The starting design is a 121-residue nanobody (VHH) modelled against a cyclophilin-like domain-containing protein from Actinomycetes. All structures and outcomes here are computational predictions, and none has been confirmed by experiment.

Target sequence: MNEGTPITFTVGDRTIRARLNNSDAARDFEEMLPVTLPWFRNLDIEYISELSDPLTETGPFYTDVQPGDIVYYNPRDSVTIIYEPTSSVPTLTKMGEITSDVSVFEDLPANVDMRIEAG

Starting nanobody: EVQLVESGGGVVQPGGSLRLSCAASGFTFSEADMYWYRQAAGIERELIASIDYKGSTLYVKSVKGRFTISRDNSENTMYLQMNSLRAEDTGLYYCATVRFGGGRMIRKVHWGQGTLVTVSS

Structure prediction before any mutation:
Amino acid sequence: MNEGTPITFTVGDRTIRARLNNSDAARDFEEMLPVTLPWFRNLDIEYISELSDPLTETGPFYTDVQPGDIVYYNPRDSVTIIYEPTSSVPTLTKMGEITSDVSVFEDLPANVDMRIEAG
Amino acid sequence: EVQLVESGGGVVQPGGSLRLSCAASGFTFSEADMYWYRQAAGIERELIASIDYKGSTLYVKSVKGRFTISRDNSENTMYLQMNSLRAEDTGLYYCATVRFGGGRMIRKVHWGQGTLVTVSS
């Protein structure tokens, strides 16, 4: 199993741990760190951050999603954290996964800034 | 009701060209992301191209440089221009959409019925 790159999201006093995989999108995202990005909750199942610049999208296009997945939706340059079961959509690439308790996202504001850094 | 109707399929020789159309209704086309998929016999549908609401495009390797996706928001229609067709391009071509409302994704994929493309010598 590849270890990938551990990353941390910080929201106020809360720390959320995750791991980026070795995809091209994950590598590009890692190069942006540390960064504070705005996120919004959609459908009570995911948090989305629309990036100002696209990540490199080389596939494979991944259509099966699980809670905890961090995915990239190319048409909207969006990094998405899925925290509840949901159906997939086209052109998702998995970038990583949340490694701590995903239920924390149930308690976050509908619009929230999260600081993201390696480690 | 969301409807997607593909047309333009047919029989063509290798090296030939076809232009597919996808006529959409029942949703705000200008806010939707649009997709072309194809399905060869015995194989699952595969993404071949996408075009987002701003007109930005993505192509898989097997069609890049040969196929061009486009959209006309005034006609609620997406197109696929297919040039330099090969035998392996034979299949049923589907359009699909992911809709947005108020800038937010509606997580449901809608599919057309498909139009058949046959590339044979």

Residues are numbered sequentially along each chain, not by an antibody scheme. The nanobody sits across several target loops and neighbouring strands. Its CDR1 meets target Y73, P75, R76, P90 and T91, while CDR2 lies against target F61, P75 and R76. CDR3 stretches from target R76 and V89 to the segment between F40 and E46. Two framework residues, Y37 and L47, rest on target P90 and F61, respectively. This design is the first running best, and each mutant makes a single change to the running best of the moment.

## Mutant 1: F100W

The first change is F to W at position 100, in CDR3, where the phenylalanine lies against target Y73 and R76. The mutant underperforms in silico and is set aside. Tryptophan keeps both partners, but binder Y35 loses its hydrogen bond to target T91, and binder V98 loses touch with target V89. The larger ring may fit only by disturbing its neighbours.

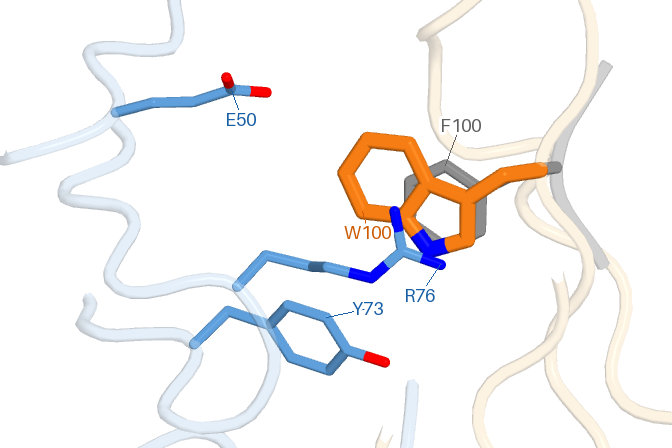
F to W at position 100, with the old side chain in gray, the new one in orange and target E50, Y73 and R76 in blue. Only one of the repeated predictions is pictured each time, with dashes for its possible hydrogen bonds; the text counts only contacts that most of the models share.

## Mutant 2: E31G

Binder E31, in CDR1, hydrogen-bonds to target R76 through its backbone. Changing E to G at position 31 is predicted to be severely damaging, and the nanobody can no longer be placed reliably on the target. Glycine has the same backbone groups, so the cause may be extra loop flexibility or the loss of a negative charge near the arginine.

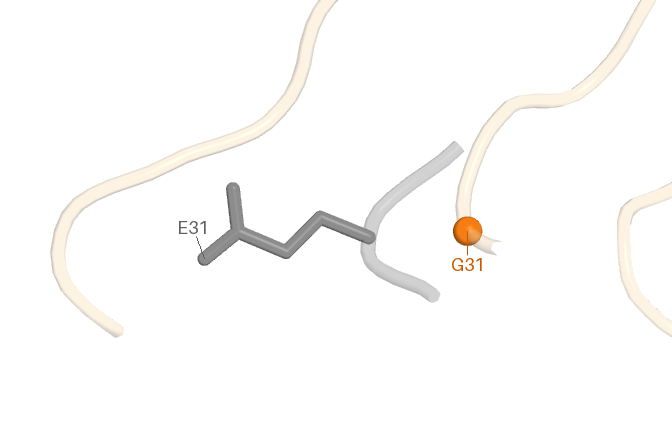
E to G at position 31, with no target residue near enough to draw.

## Mutant 3: Y35F

Next comes Y to F at position 35, in CDR1. The tyrosine hydrogen-bonds to target Y73 and T91 and rests against P90 and T91. This mutant outperforms the starting design in silico and becomes the running best.

Phenylalanine gives up the hydrogen bonds but nestles among target Y73, P75, P90 and T91, while binder L58 gains contact with target E57. A site lined by prolines and an aromatic ring probably suits a nonpolar side chain, since a buried hydroxyl does not always repay the cost of leaving water.

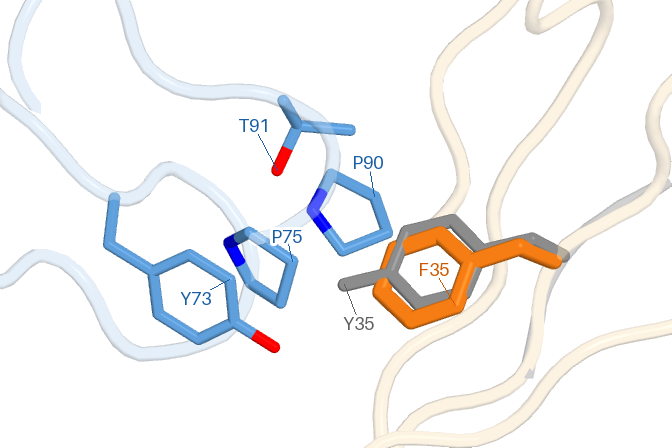
Y to F at position 35, among target Y73, P75, P90 and T91.

## Mutant 4: R104Q

In CDR3, R104 leans on target F40 and hydrogen-bonds to the backbone of target R41. With R to Q at position 104, the design underperforms the running best in silico. Glutamine only grazes target N42, which suggests that a shorter, neutral side chain cannot stand in for arginine here.

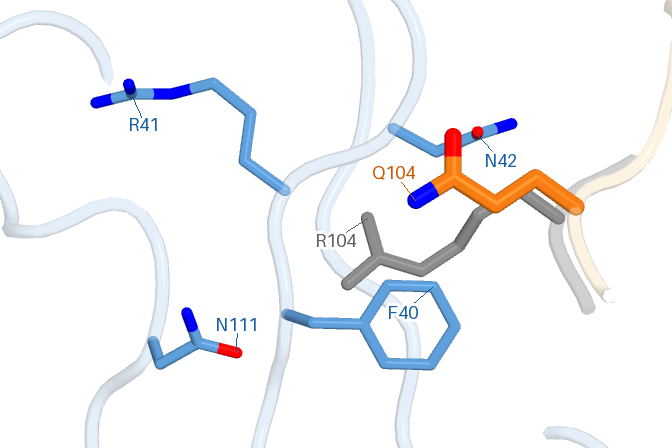
R to Q at position 104, near target F40, R41, N42 and N111.

## Mutant 5: F35V

This mutant changes F to V at position 35, replacing the ring that touches target Y73, P75, P90 and T91. It underperforms by a wide margin in silico. Valine reaches only P90, and contacts also lapse between binder L58 and target E57 and between binder R107 and target T86. Being nonpolar is apparently not enough without the bulk to fill the site.

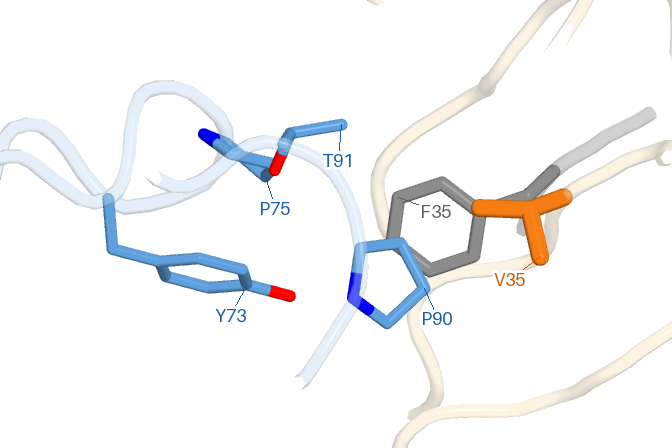
F to V at position 35, with target Y73, P75, P90 and T91.

## Mutant 6: R104K

The change R to K at position 104 replaces the arginine that contacts target F40 and the R41 backbone. It is predicted to be tolerated, with no clear gain or loss, so the running best keeps arginine. Lysine still lies against F40, although the bond to R41 disappears, as does the one from binder R107 to target T86. Length and positive charge seem to matter more than those hydrogen bonds.

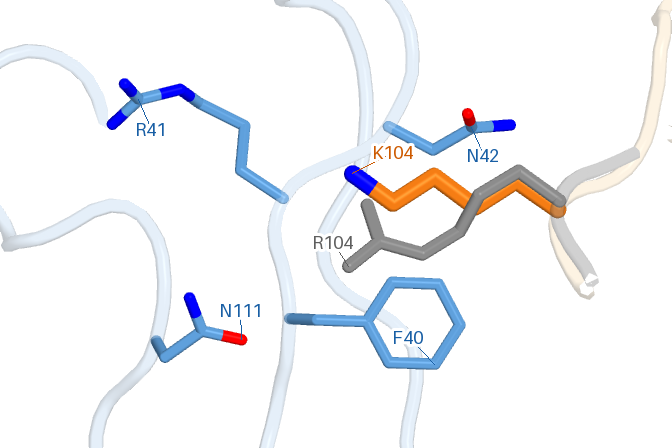
R to K at position 104, beside target F40, R41, N42 and N111.

## Mutant 7: D52K

Binder D52, in CDR2, sits against target P75. The prediction for D to K at position 52 is that it is highly damaging. Yet lysine touches target N74 and P75, hydrogen-bonds to the N74 backbone and forms a salt bridge with target D77. These added contacts do not explain the result, though fitting a long, charged side chain into a small space may cost more than they return.

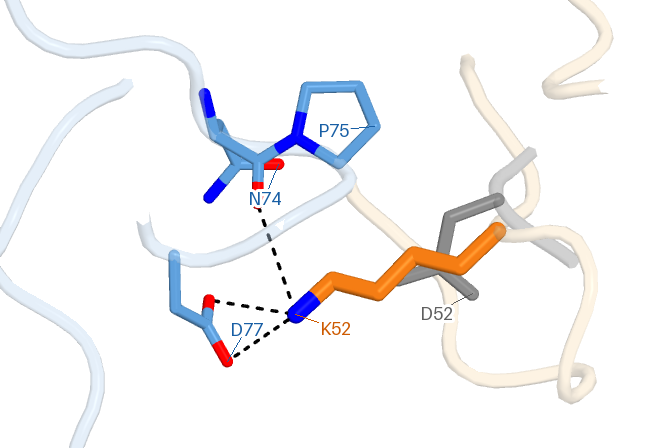
D to K at position 52, with target N74, P75 and D77.

## Mutant 8: R104N

Here the change is R to N at position 104, again removing the arginine that reaches target F40 and R41. In silico, the mutant underperforms. Asparagine makes only glancing contact with target F40 and N42. Together with the glutamine and lysine results, this points to a need for a long, basic side chain, though reach and charge cannot be separated.

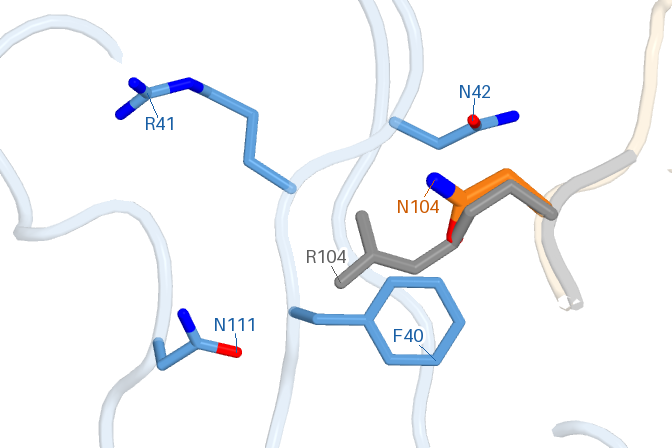
R to N at position 104, near target F40, R41, N42 and N111.

## Mutant 9: R107F

Binder R107, in CDR3, lies along target L43, E46 and V89, forms a salt bridge with E46, and hydrogen-bonds to T86 and the S87 backbone. Changing R to F at position 107 is predicted to be very damaging. No trustworthy model of the complex emerges. A rigid, uncharged ring presumably cannot satisfy the polar groups that surround the arginine's tip.

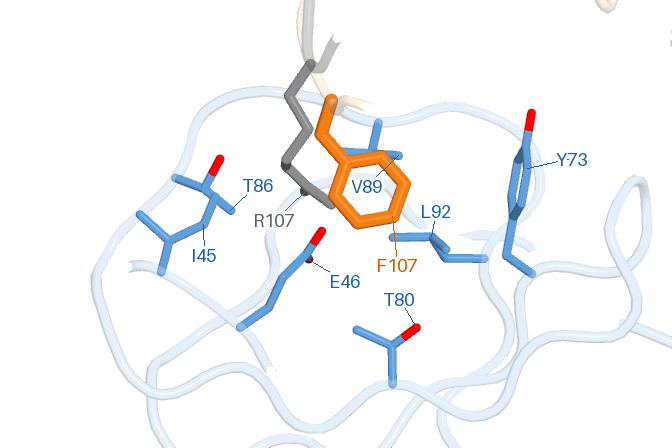
R to F at position 107, with target I45, E46, Y73, T80, T86, V89 and L92.

## Mutant 10: D33V

The change D to V at position 33 replaces a CDR1 aspartate that hydrogen-bonds to target Y73, touches P75 and R76, and pairs with the charge of R76. The mutant underperforms badly in silico, and its position on the target becomes uncertain. Valine's side chain can make neither the hydrogen bond nor the salt bridge, which is the likely cause.

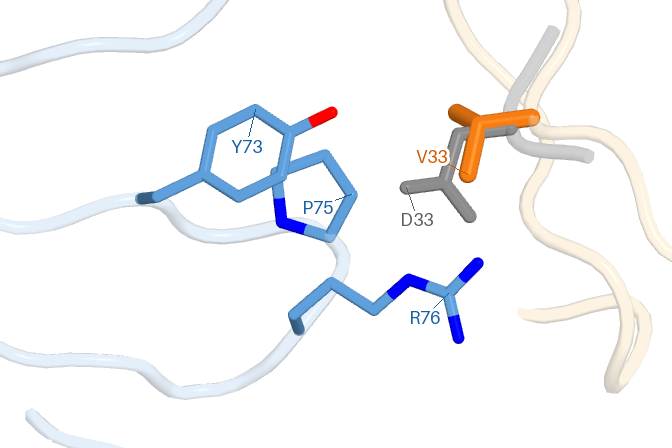
D to V at position 33, with target Y73, P75 and R76.

## Mutant 11: D52I

This mutant carries D to I at position 52, where the aspartate touches target P75. The change is predicted to be strongly damaging and leaves no dependable arrangement to inspect. A hydrophobic residue might seem a natural partner for proline, but isoleucine, like lysine, may be too large for this spot.

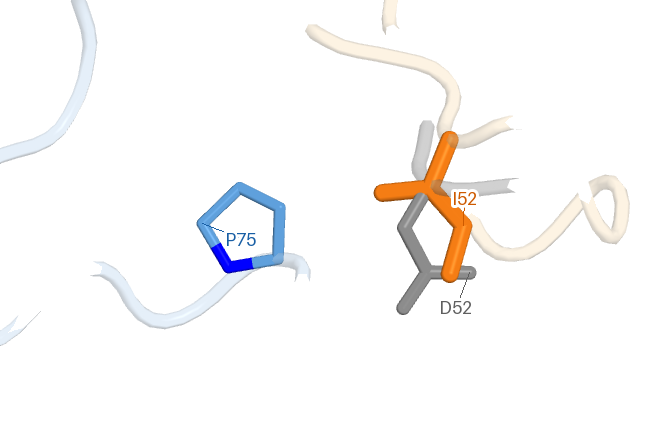
D to I at position 52, beside target P75.

## Mutant 12: R107P

Changing R to P at position 107 removes the arginine that engages target L43, E46, T86, S87 and V89. The design underperforms in silico, though less drastically than with phenylalanine. Proline retains contact with L43 alone. Losing the salt bridge and hydrogen bonds probably accounts for the decline, but the contacts do not show why it is milder.

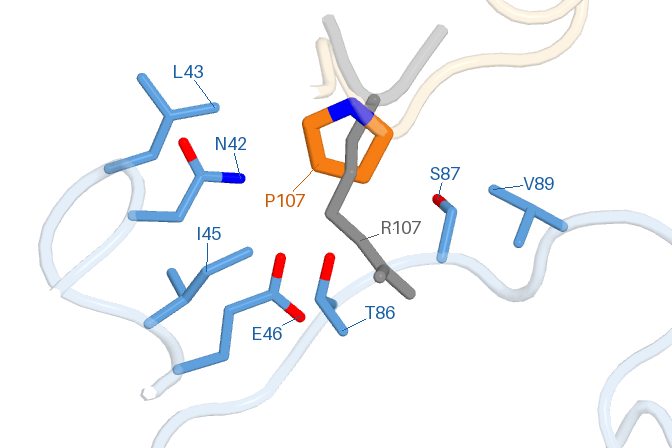
R to P at position 107, among target N42, L43, I45, E46, T86, S87 and V89.

## Mutant 13: D52S

With D to S at position 52, the aspartate against target P75 is replaced again. The change is predicted to be advantageous, and S52 joins F35 in the running best. Serine keeps the P75 contact, and binder R107 now also touches target I45. A small polar residue may sit more comfortably here, and it avoids burying a charge against proline.

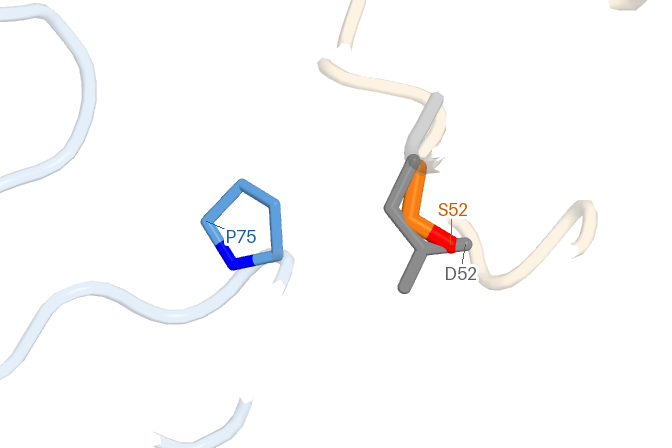
D to S at position 52, beside target P75.

## Mutant 14: R107T

In the running best, R107 contacts target L43, I45, E46 and V89, with a salt bridge to E46 and a hydrogen bond to the S87 backbone. The mutant with R to T at position 107 underperforms sharply in silico.

Threonine merely brushes target L43 and S87. Binder R104 trades its bond to target R41 for a salt bridge with target E50, and binder I106 meets target V89, but binder D33 and F35 no longer pack against target Y73. The arginine thus appears to anchor more than its own surroundings.

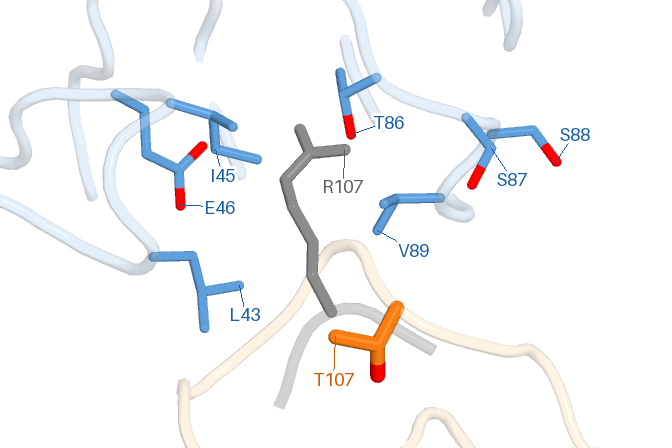
R to T at position 107, with target L43, I45, E46, T86, S87, S88 and V89.

## Mutant 15: S52T

The change S to T at position 52 adds a methyl group to the serine resting on target P75. It is predicted to be damaging, so serine stays. Threonine still touches P75, but binder D33, L58 and R107 lose their packing against target Y73, E57 and I45, respectively. Even this little extra bulk may nudge the nanobody out of its closest fit.

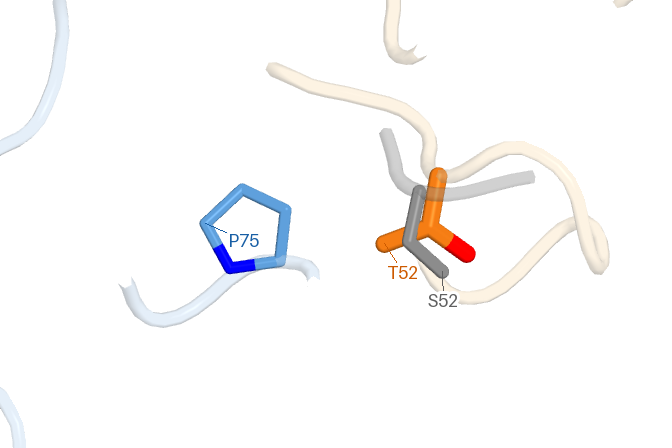
S to T at position 52, beside target P75.

## Mutant 16: D33Q

Binder D33 now sits against target Y73, P75 and R76, with its hydrogen bond to Y73 and salt bridge to R76 intact. After the change D to Q at position 33, the design greatly underperforms in silico and has no reliable placement. Glutamine can form hydrogen bonds but is longer and uncharged. Taken with valine, it suggests that this site needs a short acidic residue.

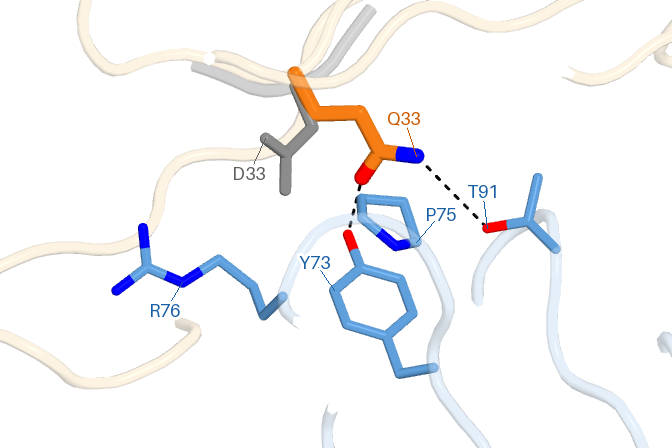
D to Q at position 33, with target Y73, P75, R76 and T91.

## Mutant 17: E31D

This mutant changes E to D at position 31, whose backbone hydrogen-bonds to target R76. It outperforms the running best in silico and takes its place. Aspartate makes the same backbone bond, so the contacts do not explain the gain. Unlike glycine, it keeps the negative charge, and its shorter side chain might help to steady the loop.

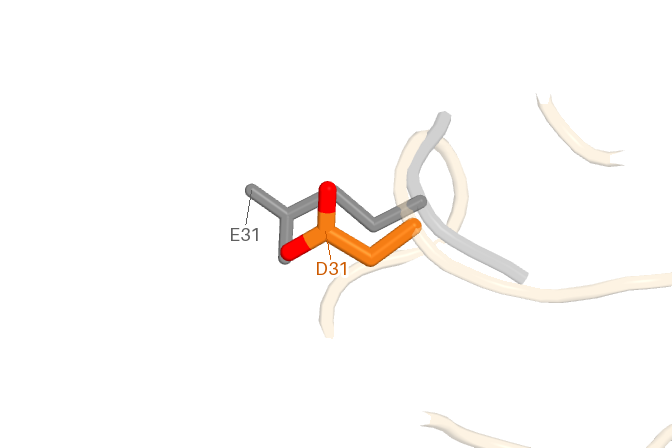
E to D at position 31, with no target residue near enough to draw.

## The overall best design

The best design carries Y to F at position 35, D to S at position 52 and E to D at position 31. It far outperforms the starting design in silico, and its interface is predicted with confidence.

Final nanobody: EVQLVESGGGVVQPGGSLRLSCAASGFTFSDADMFWYRQAAGIERELIASISYKGSTLYVKSVKGRFTISRDNSENTMYLQMNSLRAEDTGLYYCATVRFGGGRMIRKVHWGQGTLVTVSS

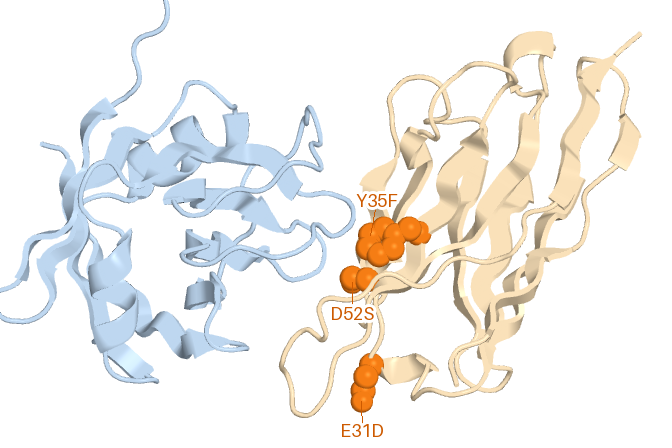
The whole final complex, with the target in pale blue, the nanobody in pale orange and the side chains that differ from the start as orange spheres.

## What this target wants from a binder

The predictions favor two charged anchors: aspartate at binder position 33, facing target Y73 and R76, and arginine at position 107, reaching target E46 and the S87 backbone. Every replacement tried at either position underperforms in silico, usually by a large margin.

Around target Y73, they favor phenylalanine at binder positions 35 and 100. Position 52, against target P75, does best with a small serine. Position 104 calls for a long, basic side chain, arginine or lysine, that reaches target F40. Position 31 does best with an acid, preferably aspartate, although its contact is through the backbone. Binder Y37, L47, Y53, L58, V98, M105 and V109 complete the modelled interface, but their preferences are untested.

The predictions argue against removing the charge at positions 33, 104 or 107, placing glycine at 31, shrinking the ring at 35 to valine, enlarging the one at 100 to tryptophan, or putting long or branched side chains at 52. They favor a binder that keeps its charged anchors and fills the space around the target's prolines without crowding it.